# Antibody Fv edits against a Bacillota acyl carrier protein

Target, acyl carrier protein from Bacillota: MEKFIKKQLSELLDMDIDNIKNDENLLDYGVNSMIIVQLYVCLQEEYRVHLEDKLDLYRNHISIEDIIREMKEGVKNHD

Starting Fv, with heavy chain (HC) and light chain (LC) each numbered sequentially: VH: EVKLEESGGGLVQPGGSLKLSCAASGFDFSKYFMSWVRQTPDKRLELVAATSQDGSFIYYPDSVKGRFTISRDRAKNTLYLQMSSLKSEDTAMYYCTRIKTIKNPYFAYWGQGTLVTVSA VL: DIVMTQSQKFMSTSVGDRVTVTCKASQNVYNSLAWYQQKPGQSPKGLIYSASTRASGVPDRFIGSGSGTDFTLTISNVQSGDLAEYFCQQTLGVPLTFGAGTKLELK

This is the structural model for those sequences.
């Protein structure tokens, strides 16, 4: 999951994200809500999960760890 | 050239229904988020519906949630807005819109708009 | 939702003047801000994105600045064609939200 998220973020941001720690705030790297929504669309397709109303798009902080945690919660609750 | 062309606006009574259409051309329709933005008579702009490329993410503000339904027909390159239980507050010019890119998600492309008037 | 506030609804100006339109966000939107121009009877047109980058074909007398919560659009050497309504919009959060607009009028 982490590797897939990093690959998608690297493509969406057009940057090398290997130097970004998993706990760093992605908003500081130019991530916006549309990038996050697109990432979640990709994750839903890859992992066959629905995240419907679980996205909190008004946060002051969103990290790779946050996305992984939300995806794992979505996978558990879906099946 | 990106072209968006709205239709289906008109005069409707409160509680009525109306279906708006947006014909899209000049880009690969299936690859873009699409949305409806309305402008009320006092000139305020409001996003009233948005849908991701595959429809797996859909947004409505509380003001229209449960009353409006966005959909698209990828074969016809057409975006729809089904409106029901219409109120006088829904009177506005309705624009079909597309963002520039996900990285720069401002509305770069607008149709001419279609007017919806909700009046007794 | 992120609330965008344009505190002035109307601004009076003259051709050749310099005018500054302000926009405030209810939370940090970083540089994720756009400006739109709307002339009477027309659809909105993108002017500025990423707070300070002009859209294609926009004259260099339109200058966007600011970051975080406080943003400005400065129009130098105002021309009659610039008499329009100007809207800011944050591009960080969904829903993408607009300011209420500022109408630029002749004195």
């Amino acid at each position: 999951m982490e590797k897939f998220i990093k690959k998608q973020l690297s493509e969406l941001l057009d940057m090398d994200i290997d130097n970004i720690k998993n706990d760093e705030n992605l908003l500081d790297y130019g991530v916006n809500s549309m990038i996050i929504v697109q990432l979640y669309v990709c994750l839903q397709e890859e992992y066959r999960v629905h995240l419907e109303d679980k996205l909190d798009l008004y946060r002051n902080h969103i990290s790779i760890e946050d996305i992984i945690r939300e995806m794992k919660e979505g996978v558990k609750n879906h099946d | 050239e990106v072209k968006l062309e709205e239709s289906g606006g008109g005069l409707v009574q409160p509680g009525g229904s109306l279906k708006l259409s947006c014909a899209a051309s000049g880009f690969d329709f299936s690859k873009y988020f699409m949305s409806w933005v309305r402008q009320t008579p006092d000139k305020r702009l409001e996003l009233v519906a948005a849908t991701s490329q595959d429809g797996s993410f859909i947004y409505y503000p509380d003001s229209v949630k449960g009353r409006f339904t966005i959909s698209r027909d990828r074969a016809k390159n057409t975006l729809y807005l089904q409106m029901s239980s219409l109120k006088s507050e829904d009177t506005a010019m309705y624009y079909c819109t597309r963002i520039k890119t996900i990285k720069n998600p401002y509305f770069a492309y607008w149709g001419q708009g279609t007017l919806v008037t909700v009046s007794a | 939702d992120i609330v965008m506030t344009q505190s002035q609804k109307f601004m009076s100006t003259s051709v050749g003047d310099r005018v500054t339109v302000t926009c405030k966000a209810s939370q940090n939107v970083y540089n994720s801000l756009a400006w739109y121009q709307q002339k009477p009877g027309q659809s909105p047109k993108g002017l500025i994105y990423s707070a300070s980058t002009r859209a294609s074909g926009v004259p260099d007398r339109f200058i966007g600045s600011g970051s975080g919560t406080d943003f400005t659009l400065t129009i130098s050497n105002v021309q009659s064609g610039d008499l329009a309504e100007y809207f800011c919009q944050q591009t960080l959060g969904v829903p993408l939200t607009f300011g209420a607009g500022t109408k630029l009028e002749l004195k």

Nothing was measured in a lab; every structure and every outcome here was a computed prediction.

## Round 1: HC I102V, LC S32Q

On a quick pass, HC I102V with LC S32Q seemed to help predicted binding greatly. In CDR-H3, Val102 kept what isoleucine had offered: a backbone hydrogen bond to target Asn32 and packing on target Met34, Ile35 and Gln38. In CDR-L1, serine had only grazed target Asn32, whereas the longer glutamine packed against it and hydrogen-bonded to both it and the target Gly30 backbone. That reach was a plausible source of the gain, though neither edit was tested alone. The pair became the parent.

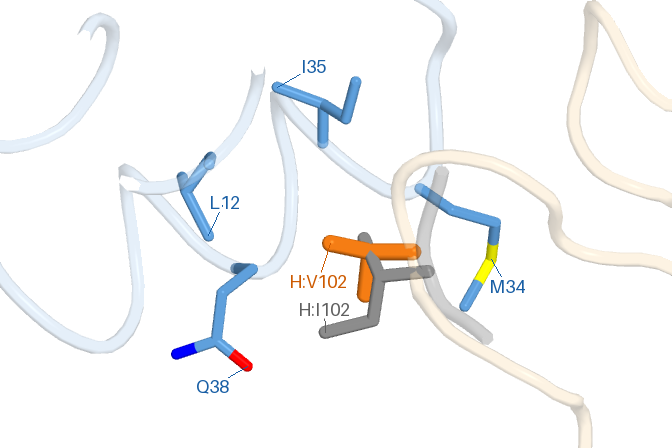
HC I102V beside target Leu12, Met34, Ile35 and Gln38, with the old side chain gray, the new one orange and target residues blue. Each close-up shows one of several predicted models, with close polar atoms joined by dashes; the text follows the consensus of the predictions, so the two can differ.

## Round 2: HC S52N

There was reason to expect that HC S52N made binding neither stronger nor weaker. Serine and asparagine alike only brushed target Val41 from CDR-H2, so the amide found no partner. HC Phe33 and Val102 lost their packing on target Gln38 at no evident cost. The parent stayed.

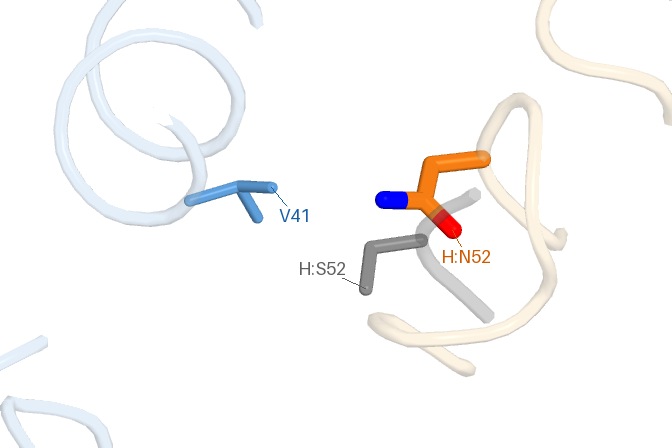
HC S52N with target Val41.

## Round 3: HC F57D

What HC F57D did to modelled binding was weaken it sharply. The CDR-H2 phenylalanine had rested on target Val37, Tyr40, Val41, Gln44 and Glu52, and with aspartate the complex could not be placed reliably. A small, charged side chain probably suited neither the hydrophobic part of this patch nor the acidic target Glu52. The edit was dropped.

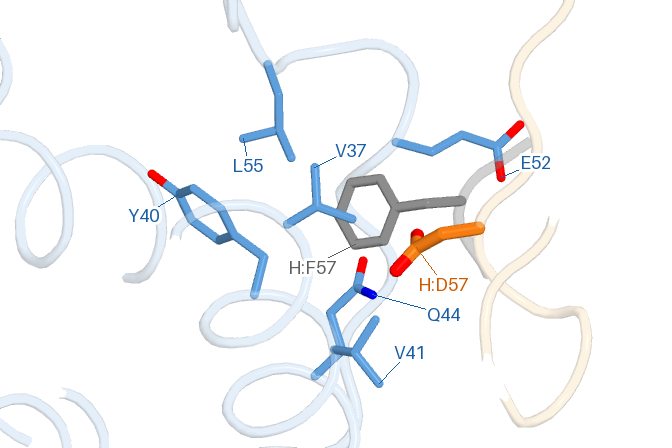
HC F57D laid onto the parent's pose, with target Val37, Tyr40, Val41, Gln44, Glu52 and Leu55.

## Round 4: LC L92A

As I read the prediction, LC L92A was a large loss for binding. In CDR-L3, Leu92 had packed on target Asn32 while its backbone made hydrogen bonds to target Ser33. Alanine kept only the backbone-to-backbone bond, and LC Gln32 lost its bond to target Gly30. Leucine's bulk may have steadied this polar network. Leu92 was retained.

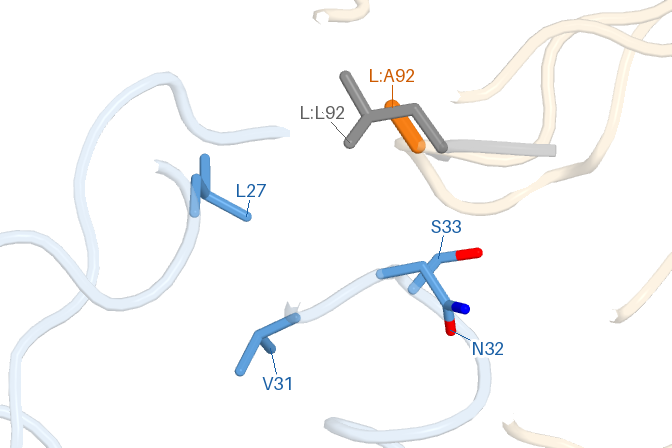
LC L92A with target Leu27, Val31, Asn32 and Ser33.

## Round 5: HC V102M, LC L92T, LC P95L

At first look, HC V102M, LC L92T and LC P95L together seemed to hurt predicted binding badly. HC Met102 no longer packed on target Ile35. LC Thr92 kept the bonds to target Ser33 but not the packing on target Asn32, and LC Gln32 lost both of its hydrogen bonds. LC Leu95 still packed on target Tyr58 and added a backbone bond to it, but such gains evidently did not compensate. The damage resembled round 4, though no single edit could be blamed. None was kept.

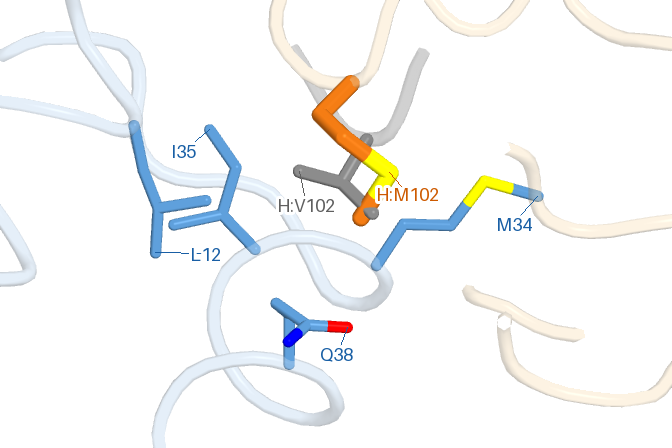
HC V102M with target Leu12, Met34, Ile35 and Gln38.

## Round 6: HC S52Q, HC K103Y, LC L92R

There was reason to expect that HC S52Q, HC K103Y and LC L92R made binding much weaker. No dependable pose emerged. In the parent, HC Ser52 had contributed little, but HC Lys103 had packed on target Leu13 and hydrogen-bonded to its backbone. Losing that lysine, or putting a long, charged arginine in place of LC Leu92, could have been responsible. The parent stayed.

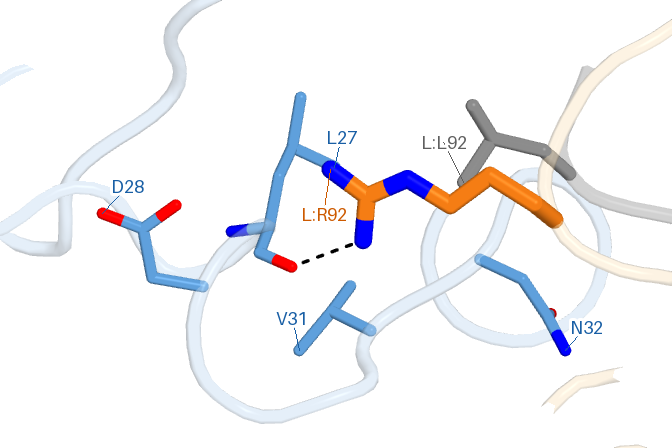
LC L92R with target Leu27, Asp28, Val31 and Asn32.

## Round 7: HC F57Y, LC T53N

What HC F57Y and LC T53N did to computed binding was leave it about as it was. HC Tyr57 stayed on target Val37 and traded phenylalanine's other partners for target Leu57, so the ring still had hydrophobic surface to cover. LC position 53, in CDR-L2, made no lasting contact with either residue. Neither edit was carried forward.

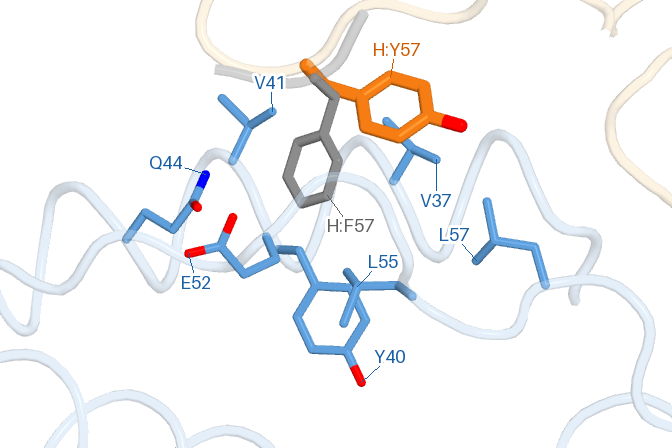
HC F57Y with target Val37, Tyr40, Val41, Gln44, Glu52, Leu55 and Leu57.

## Round 8: HC F57M

The way I saw it, HC F57M was a non-event for predicted binding. Methionine covered target Val37, Tyr40 and Val41 and reached target Leu55 in place of Gln44 and Glu52. A flexible nonpolar chain apparently served as well as a ring. The parent kept phenylalanine.

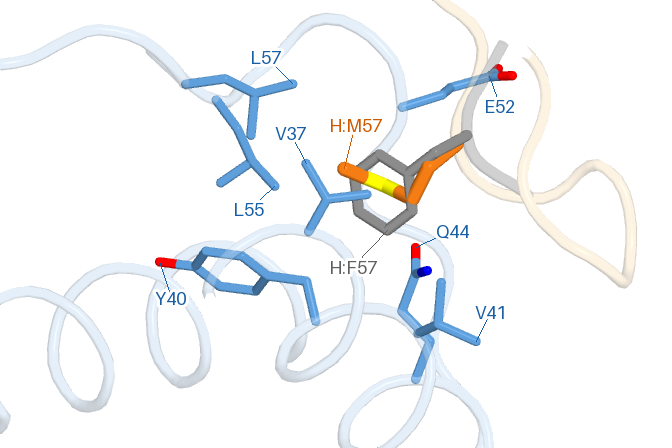
HC F57M with target Val37, Tyr40, Val41, Gln44, Glu52, Leu55 and Leu57.

## Round 9: LC L92V

On a quick pass, LC L92V seemed to hurt modelled binding, though less than alanine had. Valine preserved the hydrogen bonds to target Ser33 but lost the packing on target Asn32, and new contacts from LC Ile2 to target Tyr58 did not make up the difference. Hydrophobicity alone seemed insufficient without leucine's length. The edit was dropped.

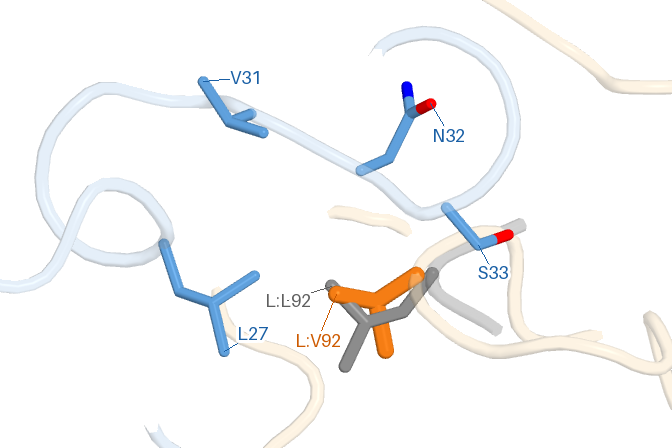
LC L92V with target Leu27, Val31, Asn32 and Ser33.

## Round 10: HC F57L

There was reason to expect that HC F57L left binding about as strong as before. Leucine packed on the same target residues as phenylalanine, again suggesting that nonpolar bulk mattered more than aromaticity. Elsewhere, LC Asp1 gained a salt bridge to target Arg59, while LC Leu92 lost its packing on target Asn32, so that one contact was probably not the whole of Leu92's value. The parent stayed.

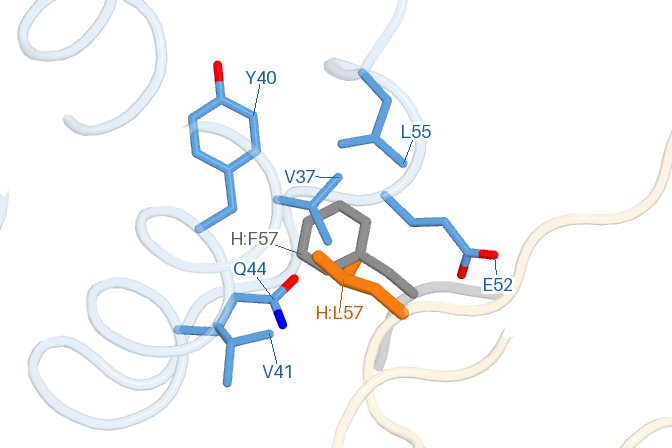
HC F57L with target Val37, Tyr40, Val41, Gln44, Glu52 and Leu55.

## Round 11: HC G55L

What HC G55L did to predicted binding was leave it essentially unchanged. Neither glycine nor leucine at this CDR-H2 position held any contact with the target, so the added bulk had nothing to cover, although neighbouring HC Asp54 settled against target Val41. The edit was not kept.

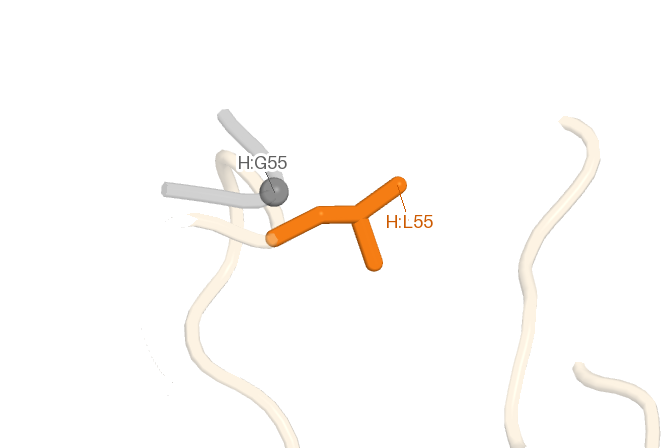
HC G55L, with no target residue close enough to draw.

## Round 12: LC G93I

As I read the prediction, LC G93I was a clear gain for binding. Glycine in CDR-L3 had only skimmed target Ser33, while isoleucine packed on target Tyr58. Covering that aromatic loop residue with a branched hydrocarbon was the likely benefit. HC Ile99 also met target Met34 and LC Gln27 hydrogen-bonded to target Asn60, while some packing on target Gln38 was lost. This became the parent.

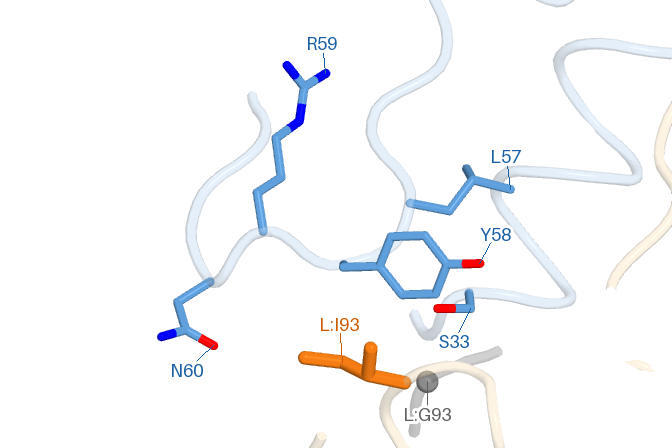
LC G93I with target Ser33, Leu57, Tyr58, Arg59 and Asn60.

## Round 13: HC P105R

At first look, HC P105R seemed to hurt predicted binding severely. The CDR-H3 proline had packed on target Asn32 and Met34, and arginine held no contact at all. The hydrogen bonds from HC Val102 to target Asn32 and HC Gln53 to target Gln38 also went. Proline may have both shaped the loop and given the methionine a compact nonpolar partner. It was retained.

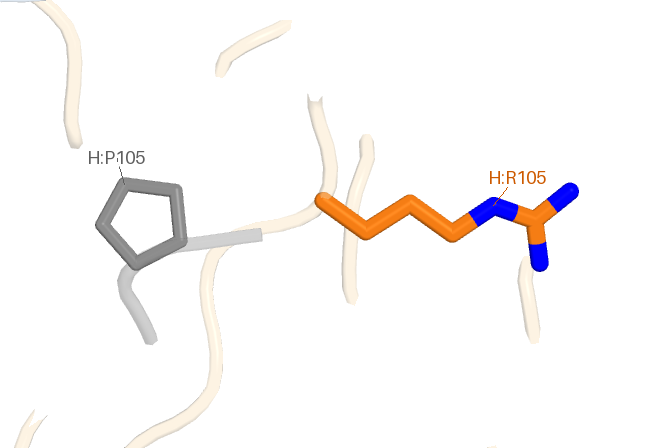
HC P105R, with the parent laid onto the new pose and no target residue close enough to draw.

## Round 14: LC N31G, LC P95N, LC L96G

There was reason to expect that LC N31G, P95N and L96G made binding neither stronger nor weaker. None of these positions had held a stable contact in this parent, which probably explained the tolerance, and LC Asn95 merely approached target Tyr58. LC Tyr30 lost its hydrogen bond to target Asp28 without a net penalty. The parent stayed.

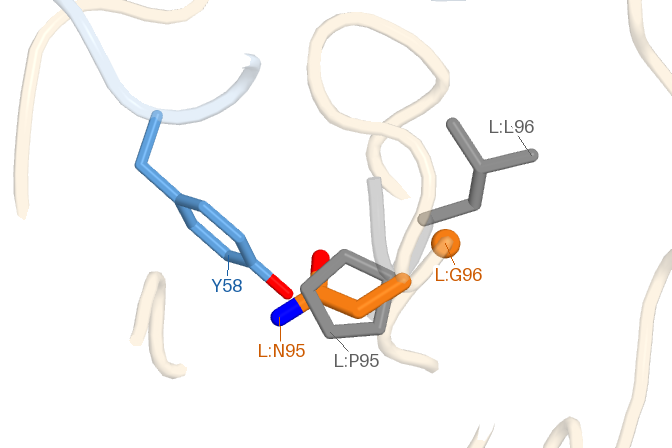
LC P95N and L96G with target Tyr58.

## Round 15: HC S52N, HC Q53P, LC P95N

What HC S52N, HC Q53P and LC P95N did to modelled binding was plainly strengthen it. HC Asn52 packed on target Val37 and hydrogen-bonded to target Gln38, taking over as its partner from HC Gln53. LC Asn95 only grazed target Tyr58, but nearby LC Val94 and Leu96 gained packing on target Leu57 and Met34, respectively. Since S52N alone had been neutral in an earlier parent, proline may have reshaped CDR-H2 to position the amide, though the credit could not be divided. All three edits entered the parent.

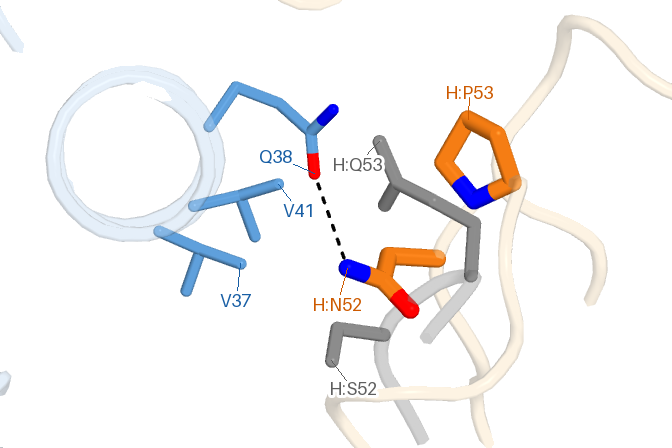
HC S52N and Q53P with target Val37, Gln38 and Val41.

## Round 16: HC F33L, HC P105F, LC T91K

The way I saw it, HC F33L, HC P105F and LC T91K amounted to a large loss for predicted binding. In CDR-H1, Phe33 had spanned target Met34, Val37 and Gln38, whereas leucine scarcely reached Met34. HC Phe105 still packed on that methionine, and LC Lys91, like the threonine before it, hardly engaged the target. HC Asn52 lost its contacts and HC Val102 its bond to target Asn32, despite a new salt bridge from HC Lys103 to target Asp14. Losing the broad ring at HC 33 was one plausible cause. None was kept.

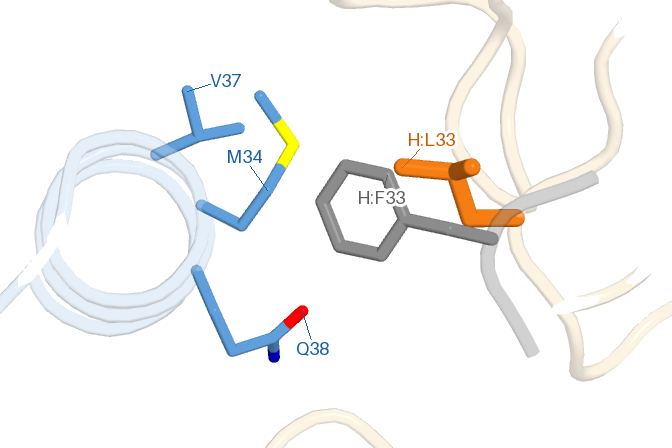
HC F33L with target Met34, Val37 and Gln38.

## Round 17: HC F33D, LC L92E, LC I93V

On a quick pass, HC F33D, LC L92E and LC I93V seemed to hurt computed binding greatly. The complex had no trustworthy pose. Acids had replaced the nonpolar residues covering target Met34, Val37 and Asn32, and the side chain on target Tyr58 had been shortened. Burying unpaired charge was a likely difficulty, but the effects were not separated. The parent stayed.

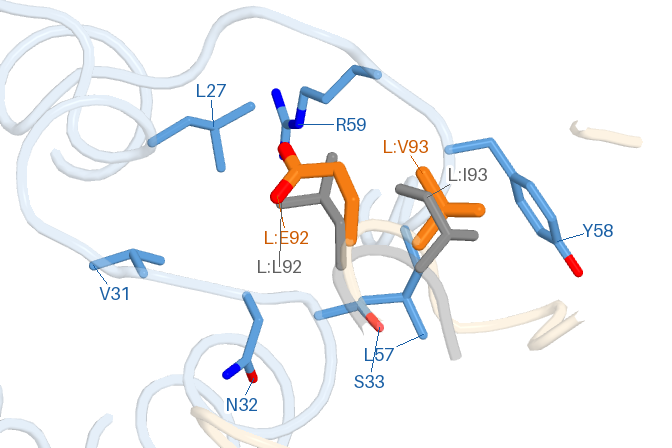
LC L92E and I93V laid onto the parent's pose, with target Leu27, Val31, Asn32, Ser33, Leu57, Tyr58 and Arg59.

## The final design

The best design came from round 15 and carried HC S52N, Q53P and I102V with LC S32Q, G93I and P95N. It was predicted to bind far better than the start, with a confidently modelled interface.

Final Fv: VH: EVKLEESGGGLVQPGGSLKLSCAASGFDFSKYFMSWVRQTPDKRLELVAATNPDGSFIYYPDSVKGRFTISRDRAKNTLYLQMSSLKSEDTAMYYCTRIKTVKNPYFAYWGQGTLVTVSA VL: DIVMTQSQKFMSTSVGDRVTVTCKASQNVYNQLAWYQQKPGQSPKGLIYSASTRASGVPDRFIGSGSGTDFTLTISNVQSGDLAEYFCQQTLIVNLTFGAGTKLELK

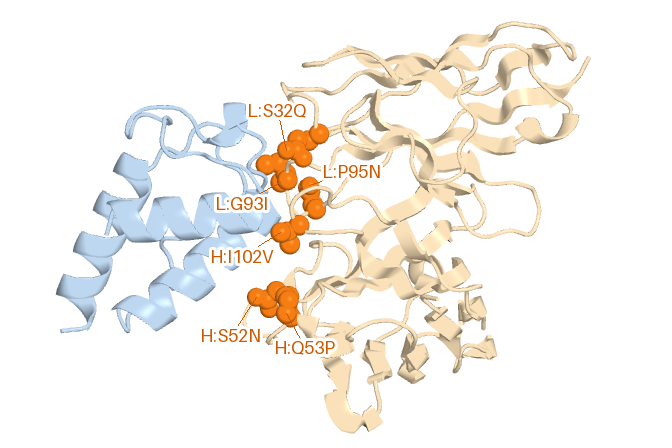
The whole final complex, with the target pale blue, the binder pale orange and side chains that differ from the start as orange spheres.

## What the target wanted

The predictions favored nonpolar cover for the target helix bearing Met34 and Val37. HC Phe33, Val102 and Pro105 and LC Leu96 surrounded Met34, although LC 96 had tolerated glycine in one combination. HC 57, on Val37, accepted phenylalanine, tyrosine, methionine or leucine. Toward the target's Leu57–Tyr58 loop, the favored residues were LC Val94 and Ile93, the latter being the one gain traced to a single edit.

Along target Gly30 to Ser33, the predictions favored well-placed hydrogen bonds: LC Gln32 to the Gly30 backbone, the HC Val102 backbone to Asn32, and the LC Leu92 backbone to Ser33. No tested replacement matched leucine at LC 92. An amide at HC 52 paired with target Gln38 when introduced alongside HC Pro53 and LC Asn95.

The predictions argued against charge at HC 57 or 105, shorter side chains at LC 92 and, on evidence from combined edits only, replacing HC Phe33 or charging LC 92. Bulk that did not reach the target, as at HC 55, brought no expected benefit.